The target is the antitoxin component of a Leptospira toxin-antitoxin system, possibly a single domain of it.

Target sequence: MSEEIYERFEFIQESIVIIQTRFEKIKFPDDLINSNDGITILDSIAMRIQAIGDNIKSVVKLDDKFLNKYPDTDWEKIMKMRDVISHHYEGLDHEIIFNICKNKIPELKQSVEFILKLRNGV

Starting minibinder: MTEMARQLDALLAELERVGLDEEERGRSVIDRIMAVIRENPGDDSPDSQAAAARARRGAARRLLGLIN

Backbone model:
């Protein structure tokens, strides 16, 4: 069971790398909607954020106490990211996704790296 | 001021009164904001465009507040 949980965090880590790579050329929220390339990046990142949230929900289903060991991260808000963007509000998603990539993804990256570094010791 | 702009300003003011812990009420107001915008696709008057921009920004600000 714990091995499957760490596989979920490895998937989340890979998803974060993809998000940050695709976000590298995005400077302003409107960059995500003002060209076909920007819209492709927006859709790709949105899908990865939803997958991250789904994987956190799966961790909770596998062991509903696992995330309690890492209380410095607000996991409810991470799962909420998925819920917020799943409504697909025209004209809102690009601002929300830009903010998530800029402000939330770096914090999540650090949390996931910490969890994966400690997998055998805690 | 257009009727669209009046509706959006009223909805934005309502949204600003909804606490972040009242998630269903907040989503309902955002849904109404987006419906007004969607139902008026040809209204490109400066007042309606400015009101739509303000309402979208307020909705985004609230949704970001749920995840920060």
């Amino acid at each position: 069971m714990s091995e499957e949980i760490y596989e979920r965090f490895e998937f989340i880590q890979e998803s974060i790398v993809i998000i940050q790579t695709r976000f590298e050329k995005i400077k302003f929220p409107d960059d995500l909607i003002n060209s076909n390339d920007g819209i492709t990046i927006l859709d790709s990142i949105a899908m990865r954020i939803q997958a991250i949230g789904d994987n956190i929900k799966s961790v909770v289903k596998l062991d509903d106490k696992f995330l309690n060991k890492y209380p410095d991260t607000d996991w409810e808000k991470i799962m909420k990211m998925r819920d917020v963007i799943s409504h697909h509000y025209e004209g809102l998603d690009h601002e929300i996704i830009f903010n998530i990539c800029k402000n939330k993804i770096p914090e999540l990256k650090q949390s996931v790296e910490f969890i994966l570094k400690l997998r055998n010791g805690v | 001021m257009t009727e669209m702009a009046r509706q959006l300003d009223a909805l934005l003011a309502e949204l600003e009164r909804v606490g972040l812990d009242e998630e269903e009420r907040g989503r309902s107001v955002i849904d109404r904001i987006m419906a007004v915008i969607r139902e008026n696709p040809g209204d490109d008057s400066p007042d309606s465009q400015a009101a739509a921009a303000r309402a979208r920004r307020g909705a985004a600000r609230r949704l970001l507040g749920l995840i920060n």

All structures and outcomes here were computed, and none was tested experimentally.

## Variant 1

Introducing Glu23→Trp, Leu63→Met and Leu66→Phe into the binder was predicted to lower binding. Glu23, on helix 2, had formed a salt bridge with target Lys80, whereas tryptophan only lay against Lys80, Asp83 and Val84. On helix 3, Met63 kept leucine's contacts and position 66 still only grazed the target, so the lost charge pair was the likeliest cause.

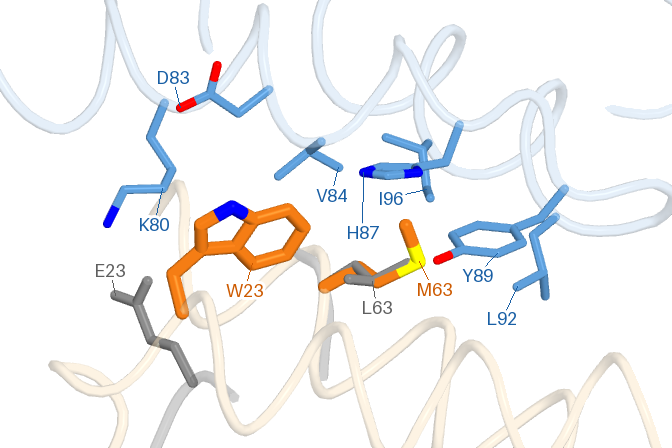
Leu63→Met and Glu23→Trp near target Lys80, Val84 and Tyr89, with old side chains gray, new ones orange and target residues blue. Only one of the repeated predictions is pictured each time, with dashes for its possible hydrogen bonds; the text follows the consensus of the predictions, so the two can differ.

## Variant 2

Ile30→Val with Ala60→Ile made predicted binding far weaker. Ile30 had rested on target Tyr89, while Ala60, on helix 3, had scarcely reached Leu92 and Glu95. The variant had no reliable pose to explain the drop.

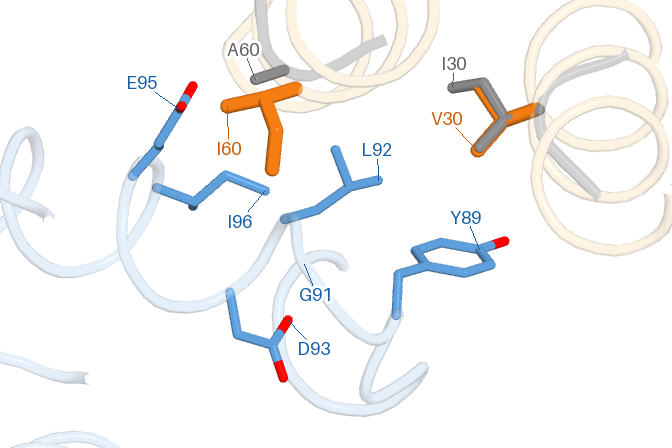
Ala60→Ile and Ile30→Val, laid onto the parent's pose near target Tyr89, Leu92 and Glu95.

## Variant 3

For predicted binding, Arg56→Gln with Leu64→Phe was very harmful. On helix 3, Arg56 had leaned on target Leu92, and Leu64 on Ile96 and Asn99. A shorter side chain at 56 or a bulkier one at 64 could have spoiled the fit, but the pose was too uncertain to tell.

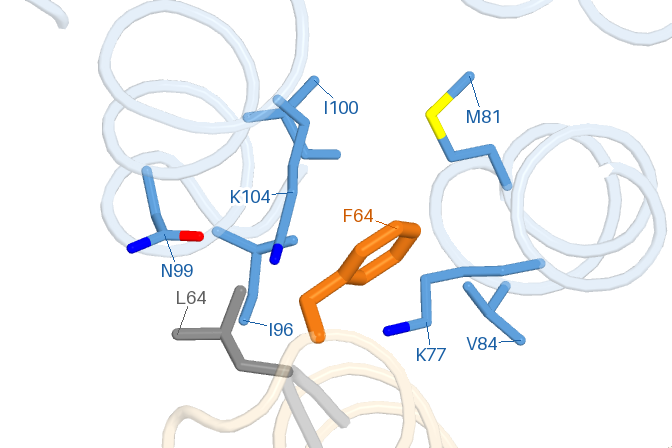
Leu64→Phe near target Ile96, Asn99 and Ile100.

## Variant 4

Introducing Ile30→Val alone left predicted binding about the same. Valine, one carbon smaller, still reached target Tyr89, although binder Leu63 lost touch with target Val84. This mutation alone therefore did not explain variant 2. The parent kept Ile30.

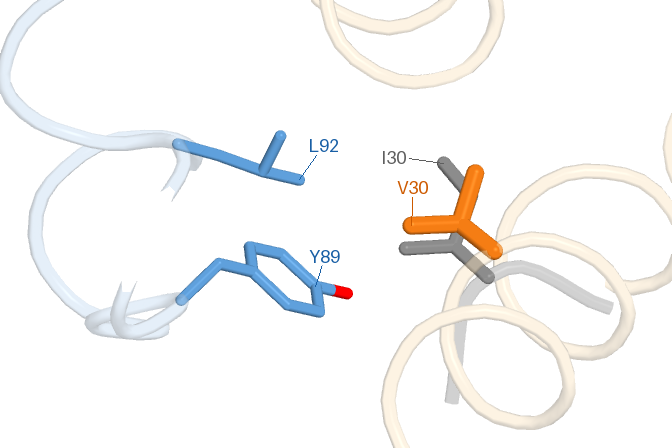
Ile30→Val beside target Tyr89 and Leu92.

## Variant 5

Arg27→Leu, Met34→Ser and Leu66→Met made modelled binding weaker, with no dependable pose. On helix 2, Arg27 had touched target His87, and Met34 had covered Tyr89 and Leu92. Small, polar serine may have left that hydrophobic patch bare, though its effect was not isolated.

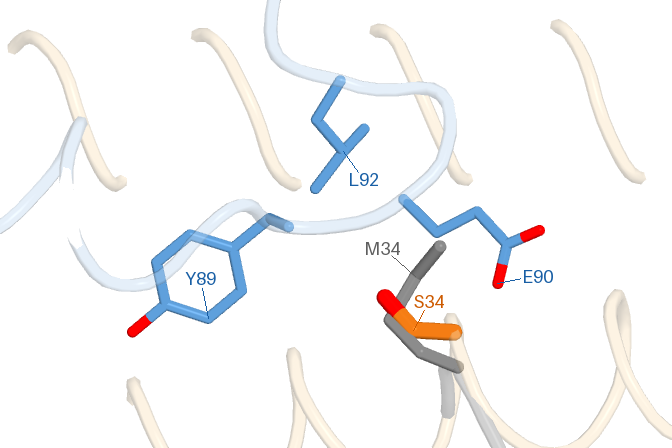
Met34→Ser near target Tyr89, Glu90 and Leu92.

## Variant 6

For predicted binding, Glu23→Gln was harmful. Glutamine is similar in size but neutral, and the salt bridge to target Lys80 became a hydrogen bond. Binder Ala60 gained contact with Glu95, but Asp31 lost its hydrogen bond to target Tyr89 and Leu63 left Val84. As in variant 1, the negative charge appeared to matter.

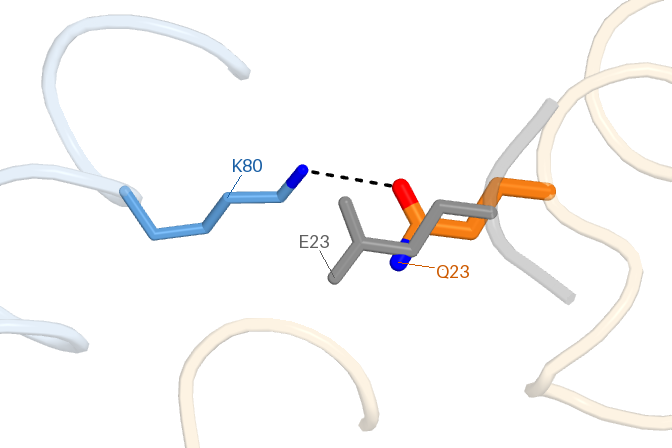
Glu23→Gln beside target Lys80.

## Variant 7

Introducing Glu23→Arg and Arg56→Gln was predicted to lower binding sharply. No convincing pose emerged. Arginine at 23 would face target Lys80 with a like charge, suggesting repulsion, but the change at 56, next to target Leu92, could also have contributed.

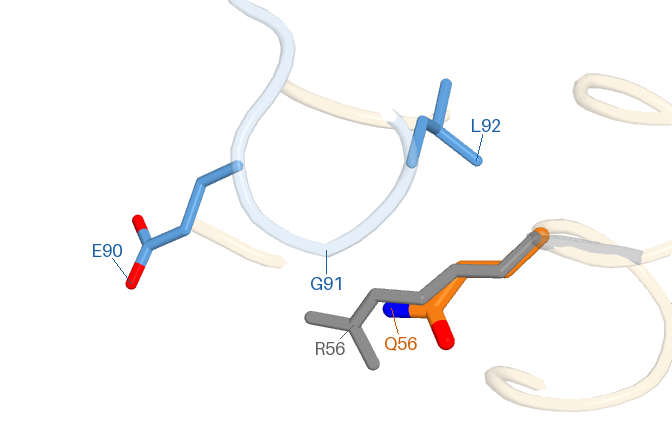
Arg56→Gln, laid onto the parent's pose near target Glu90, Gly91 and Leu92.

## Variant 8

Ser28→Ala, Arg56→Leu and Asn68→Leu made computed binding much weaker and left the pose unresolved. Ser28 had made no steady contact, and the terminal Asn68 had formed a backbone hydrogen bond with target Lys77. Leucine might have seemed a natural partner for target Leu92, yet this was another large drop involving Arg56.

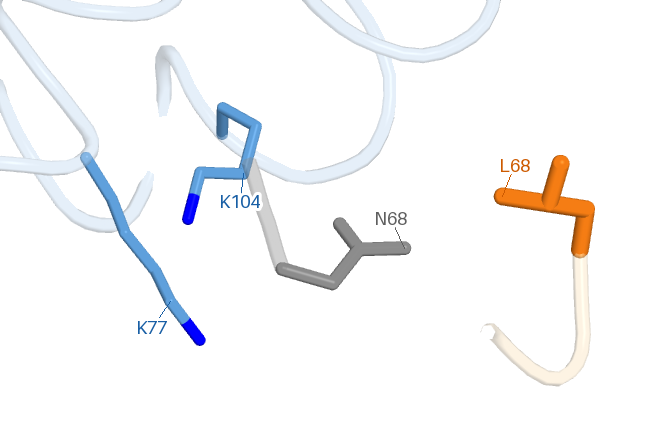
Asn68→Leu, laid onto the parent's pose near target Lys77 and Lys104.

## Variant 9

For predicted binding, Asp31→Trp with Arg56→Thr was very harmful, again without a trustworthy pose. Asp31, on helix 2, had both touched and hydrogen-bonded to target Tyr89, an arrangement a bulky indole was unlikely to reproduce. With Arg56 also replaced, the blame could not be divided.

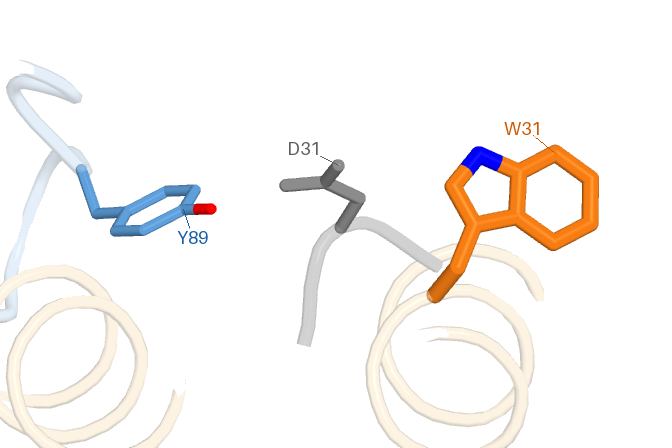
Asp31→Trp, laid onto the parent's pose beside target Tyr89.

## Variant 10

Introducing Arg27→Phe and Arg32→Gln was predicted to raise binding. Arg27 had packed only against target His87, while phenylalanine reached both His87 and Tyr89, and a backbone hydrogen bond to Tyr89 appeared. Position 32 made no steady contact either way, so an aromatic ring beside two target rings was the more plausible source of the gain. Both mutations entered the parent.

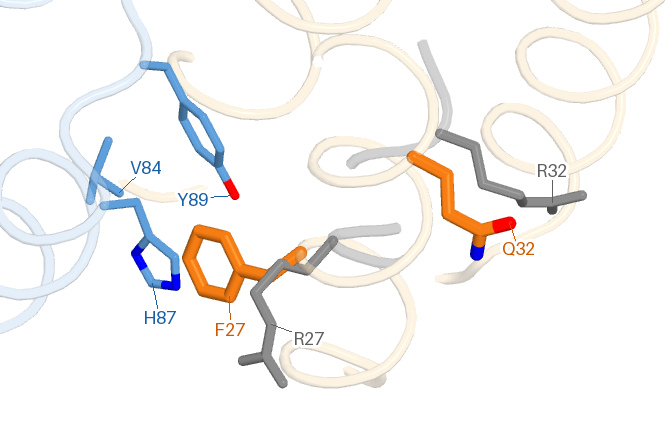
Arg27→Phe and Arg32→Gln, with target Val84, His87 and Tyr89.

## Variant 11

Ile30→Gly with Leu66→Trp made predicted binding far weaker, and the binder could not be placed reliably. Glycine removed the side chain that met target Tyr89, and it also tends to destabilize helices. Leu66 now rested on target Val84 in the parent, where tryptophan may have been too large.

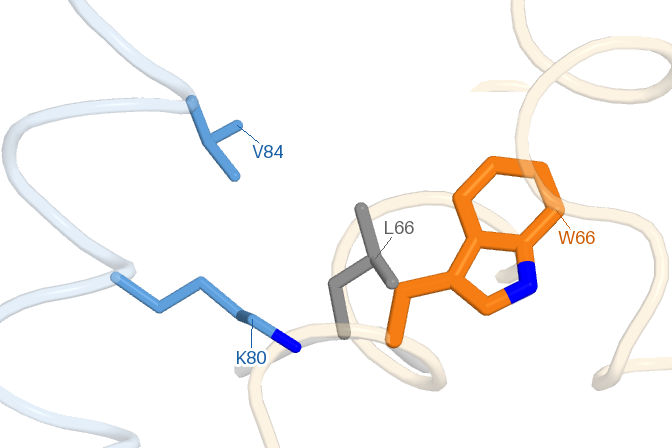
Leu66→Trp near target Lys80 and Val84.

## Variant 12

For modelled binding, Leu63→Ile, Leu66→Phe and Asn68→Leu were harmful together. Ile63 still met target Val84, Tyr89 and Ile96, but Phe66 gave up Val84 and only brushed Lys77. Leu68 traded the backbone bond with Lys77 for one with Lys104 and lay against Ile100 and Lys104.

Elsewhere, binder Phe27 left His87, and the hydrogen bonds from Asp31 to Tyr89 and from Ile67 to Lys104 disappeared. These losses apparently outweighed the new terminal packing.

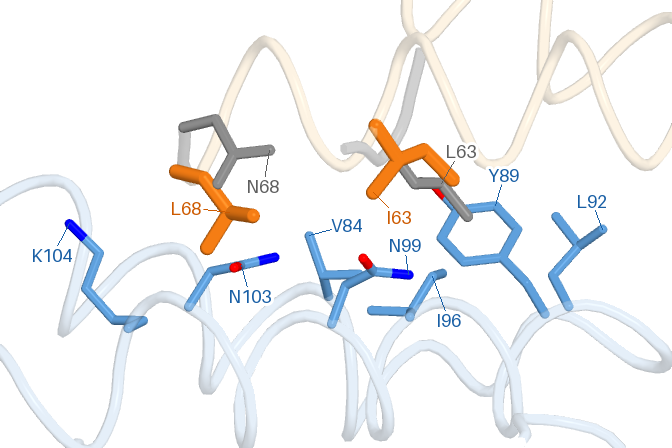
Leu63→Ile and Asn68→Leu near target Val84, Tyr89, Ile96 and Lys104.

## Variant 13

Introducing Ile30→Val, Ala60→Ile and Gly65→Ser was predicted to raise binding, and all three were carried forward. Val30 stayed on target Tyr89, Ile60 settled against Leu92 and Glu95, which alanine had hardly reached, and Ser65 gained a backbone hydrogen bond with Lys77.

The first two mutations had fared very poorly in variant 2. Here they came with Phe27, Gln32 and Ser65, so their effect evidently depended on the surrounding sequence.

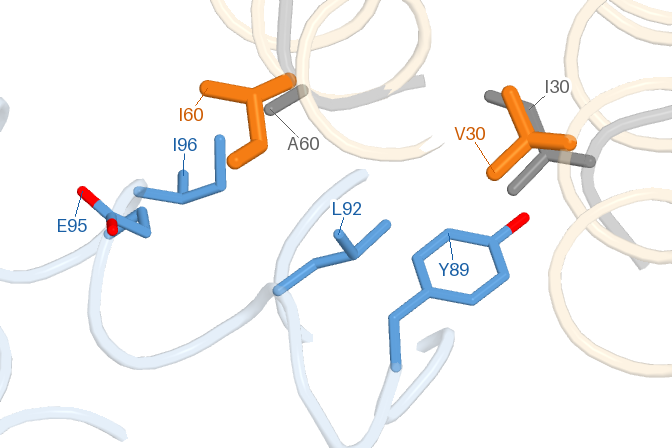
Ala60→Ile and Ile30→Val beside target Tyr89, Leu92, Glu95 and Ile96.

## Variant 14

Pro41→Ala made predicted binding stronger and joined the parent. Neither residue at this binder loop position touched the target steadily, so contacts did not explain the gain. A less constrained loop might have let the helices sit better.

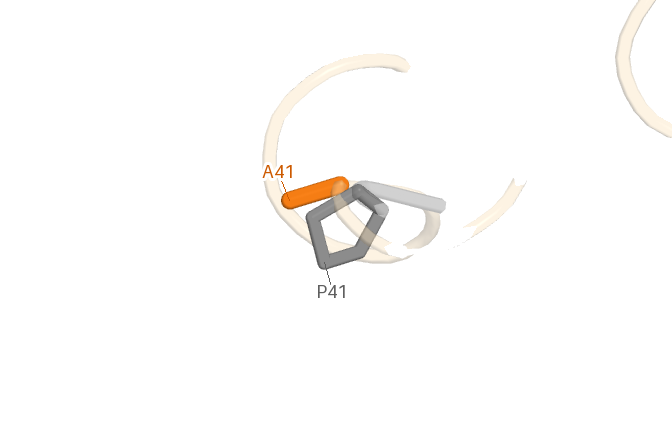
Pro41→Ala, with no target residue close enough to be drawn.

## Variant 15

For predicted binding, Ile60→Lys with Ile67→Leu was harmful. Lys60 kept both of isoleucine's contacts and added a salt bridge with target Glu95, while Leu67 retained Lys80, Met81, Ile100 and the backbone bond to Lys104. Binder Leu63 gained target Leu92, but Arg56 lost it and Leu66 lost Val84. The new charge pair seemingly did not make up for the altered packing.

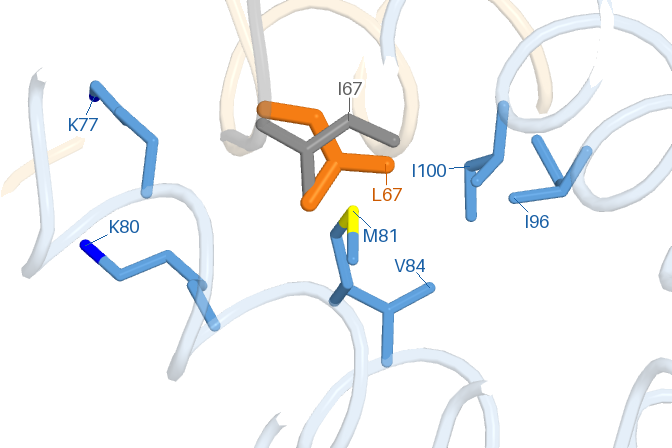
Ile67→Leu among target Lys80, Met81, Val84 and Ile100.

## Variant 16

Introducing Val30→Tyr was predicted to lower binding greatly. Tyrosine hydrogen-bonded to target Asp93 instead of resting on Tyr89, and the pose shifted. Binder Asp31 switched its hydrogen bond from Tyr89 to His87, and Phe27 lost both its packing and its backbone bond with Tyr89. The ring was probably too large for a space that had accommodated valine and isoleucine.

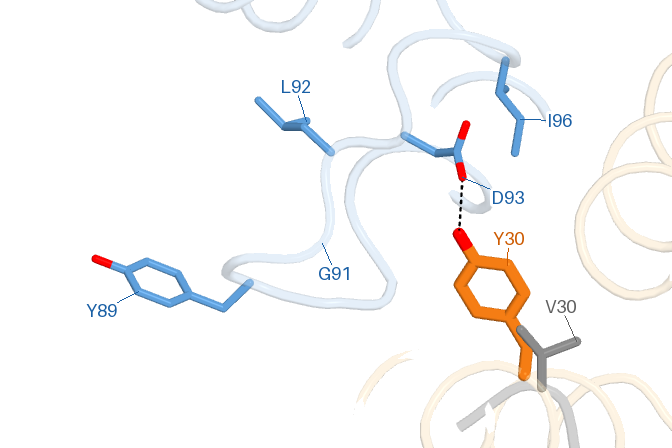
Val30→Tyr near target Tyr89, Leu92 and Asp93.

## What the predictions favor

The best design was variant 14, carrying Arg27→Phe, Ile30→Val, Arg32→Gln, Pro41→Ala, Ala60→Ile and Gly65→Ser. It had a confidently modelled interface and far better predicted binding than the start.

Final sequence: MTEMARQLDALLAELERVGLDEEERGFSVVDQIMAVIRENAGDDSPDSQAAAARARRGAIRRLLSLIN

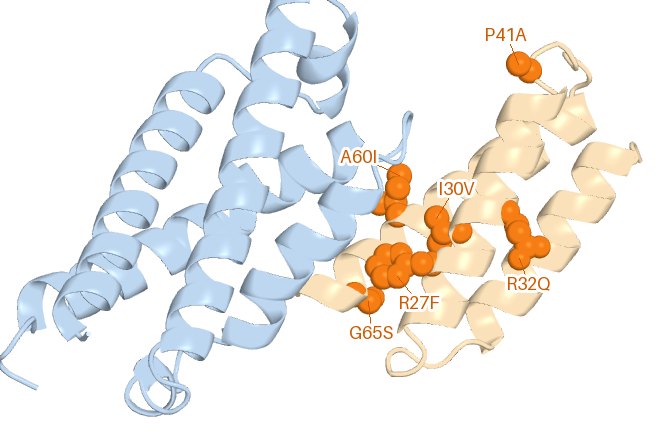
The final complex, with the target pale blue, the binder pale orange and side chains that differ from the start as orange spheres.

On helix 2, the predictions favored surrounding target Tyr89 with an aromatic ring at 27, a modest branched side chain at 30 and a hydrogen-bonding aspartate at 31. They also favored an acid at 23 opposite target Lys80, and the best design kept Met34 against Leu92.

On helix 3, they favored mostly aliphatic packing: Ile60 on target Leu92 and Glu95, Leu63 on Val84, Tyr89 and Ile96, Leu64 on Ile96 and Asn99, Leu66 on Val84, and Ile67 on Lys80, Met81 and Ile100. Backbone hydrogen bonds from binder residues 67 and 68 held target Lys104 and Lys77. Away from the interface, alanine was preferred to proline at 41.

The clearest things to avoid were losing the charge at 23 and putting tyrosine at 30. Replacing Arg56, which lay on target Leu92, or placing aromatics at 64 or 66 also always accompanied weaker predicted binding, though none of these was tried alone. New salt bridges or hydrogen bonds did not pay off when the existing packing was lost.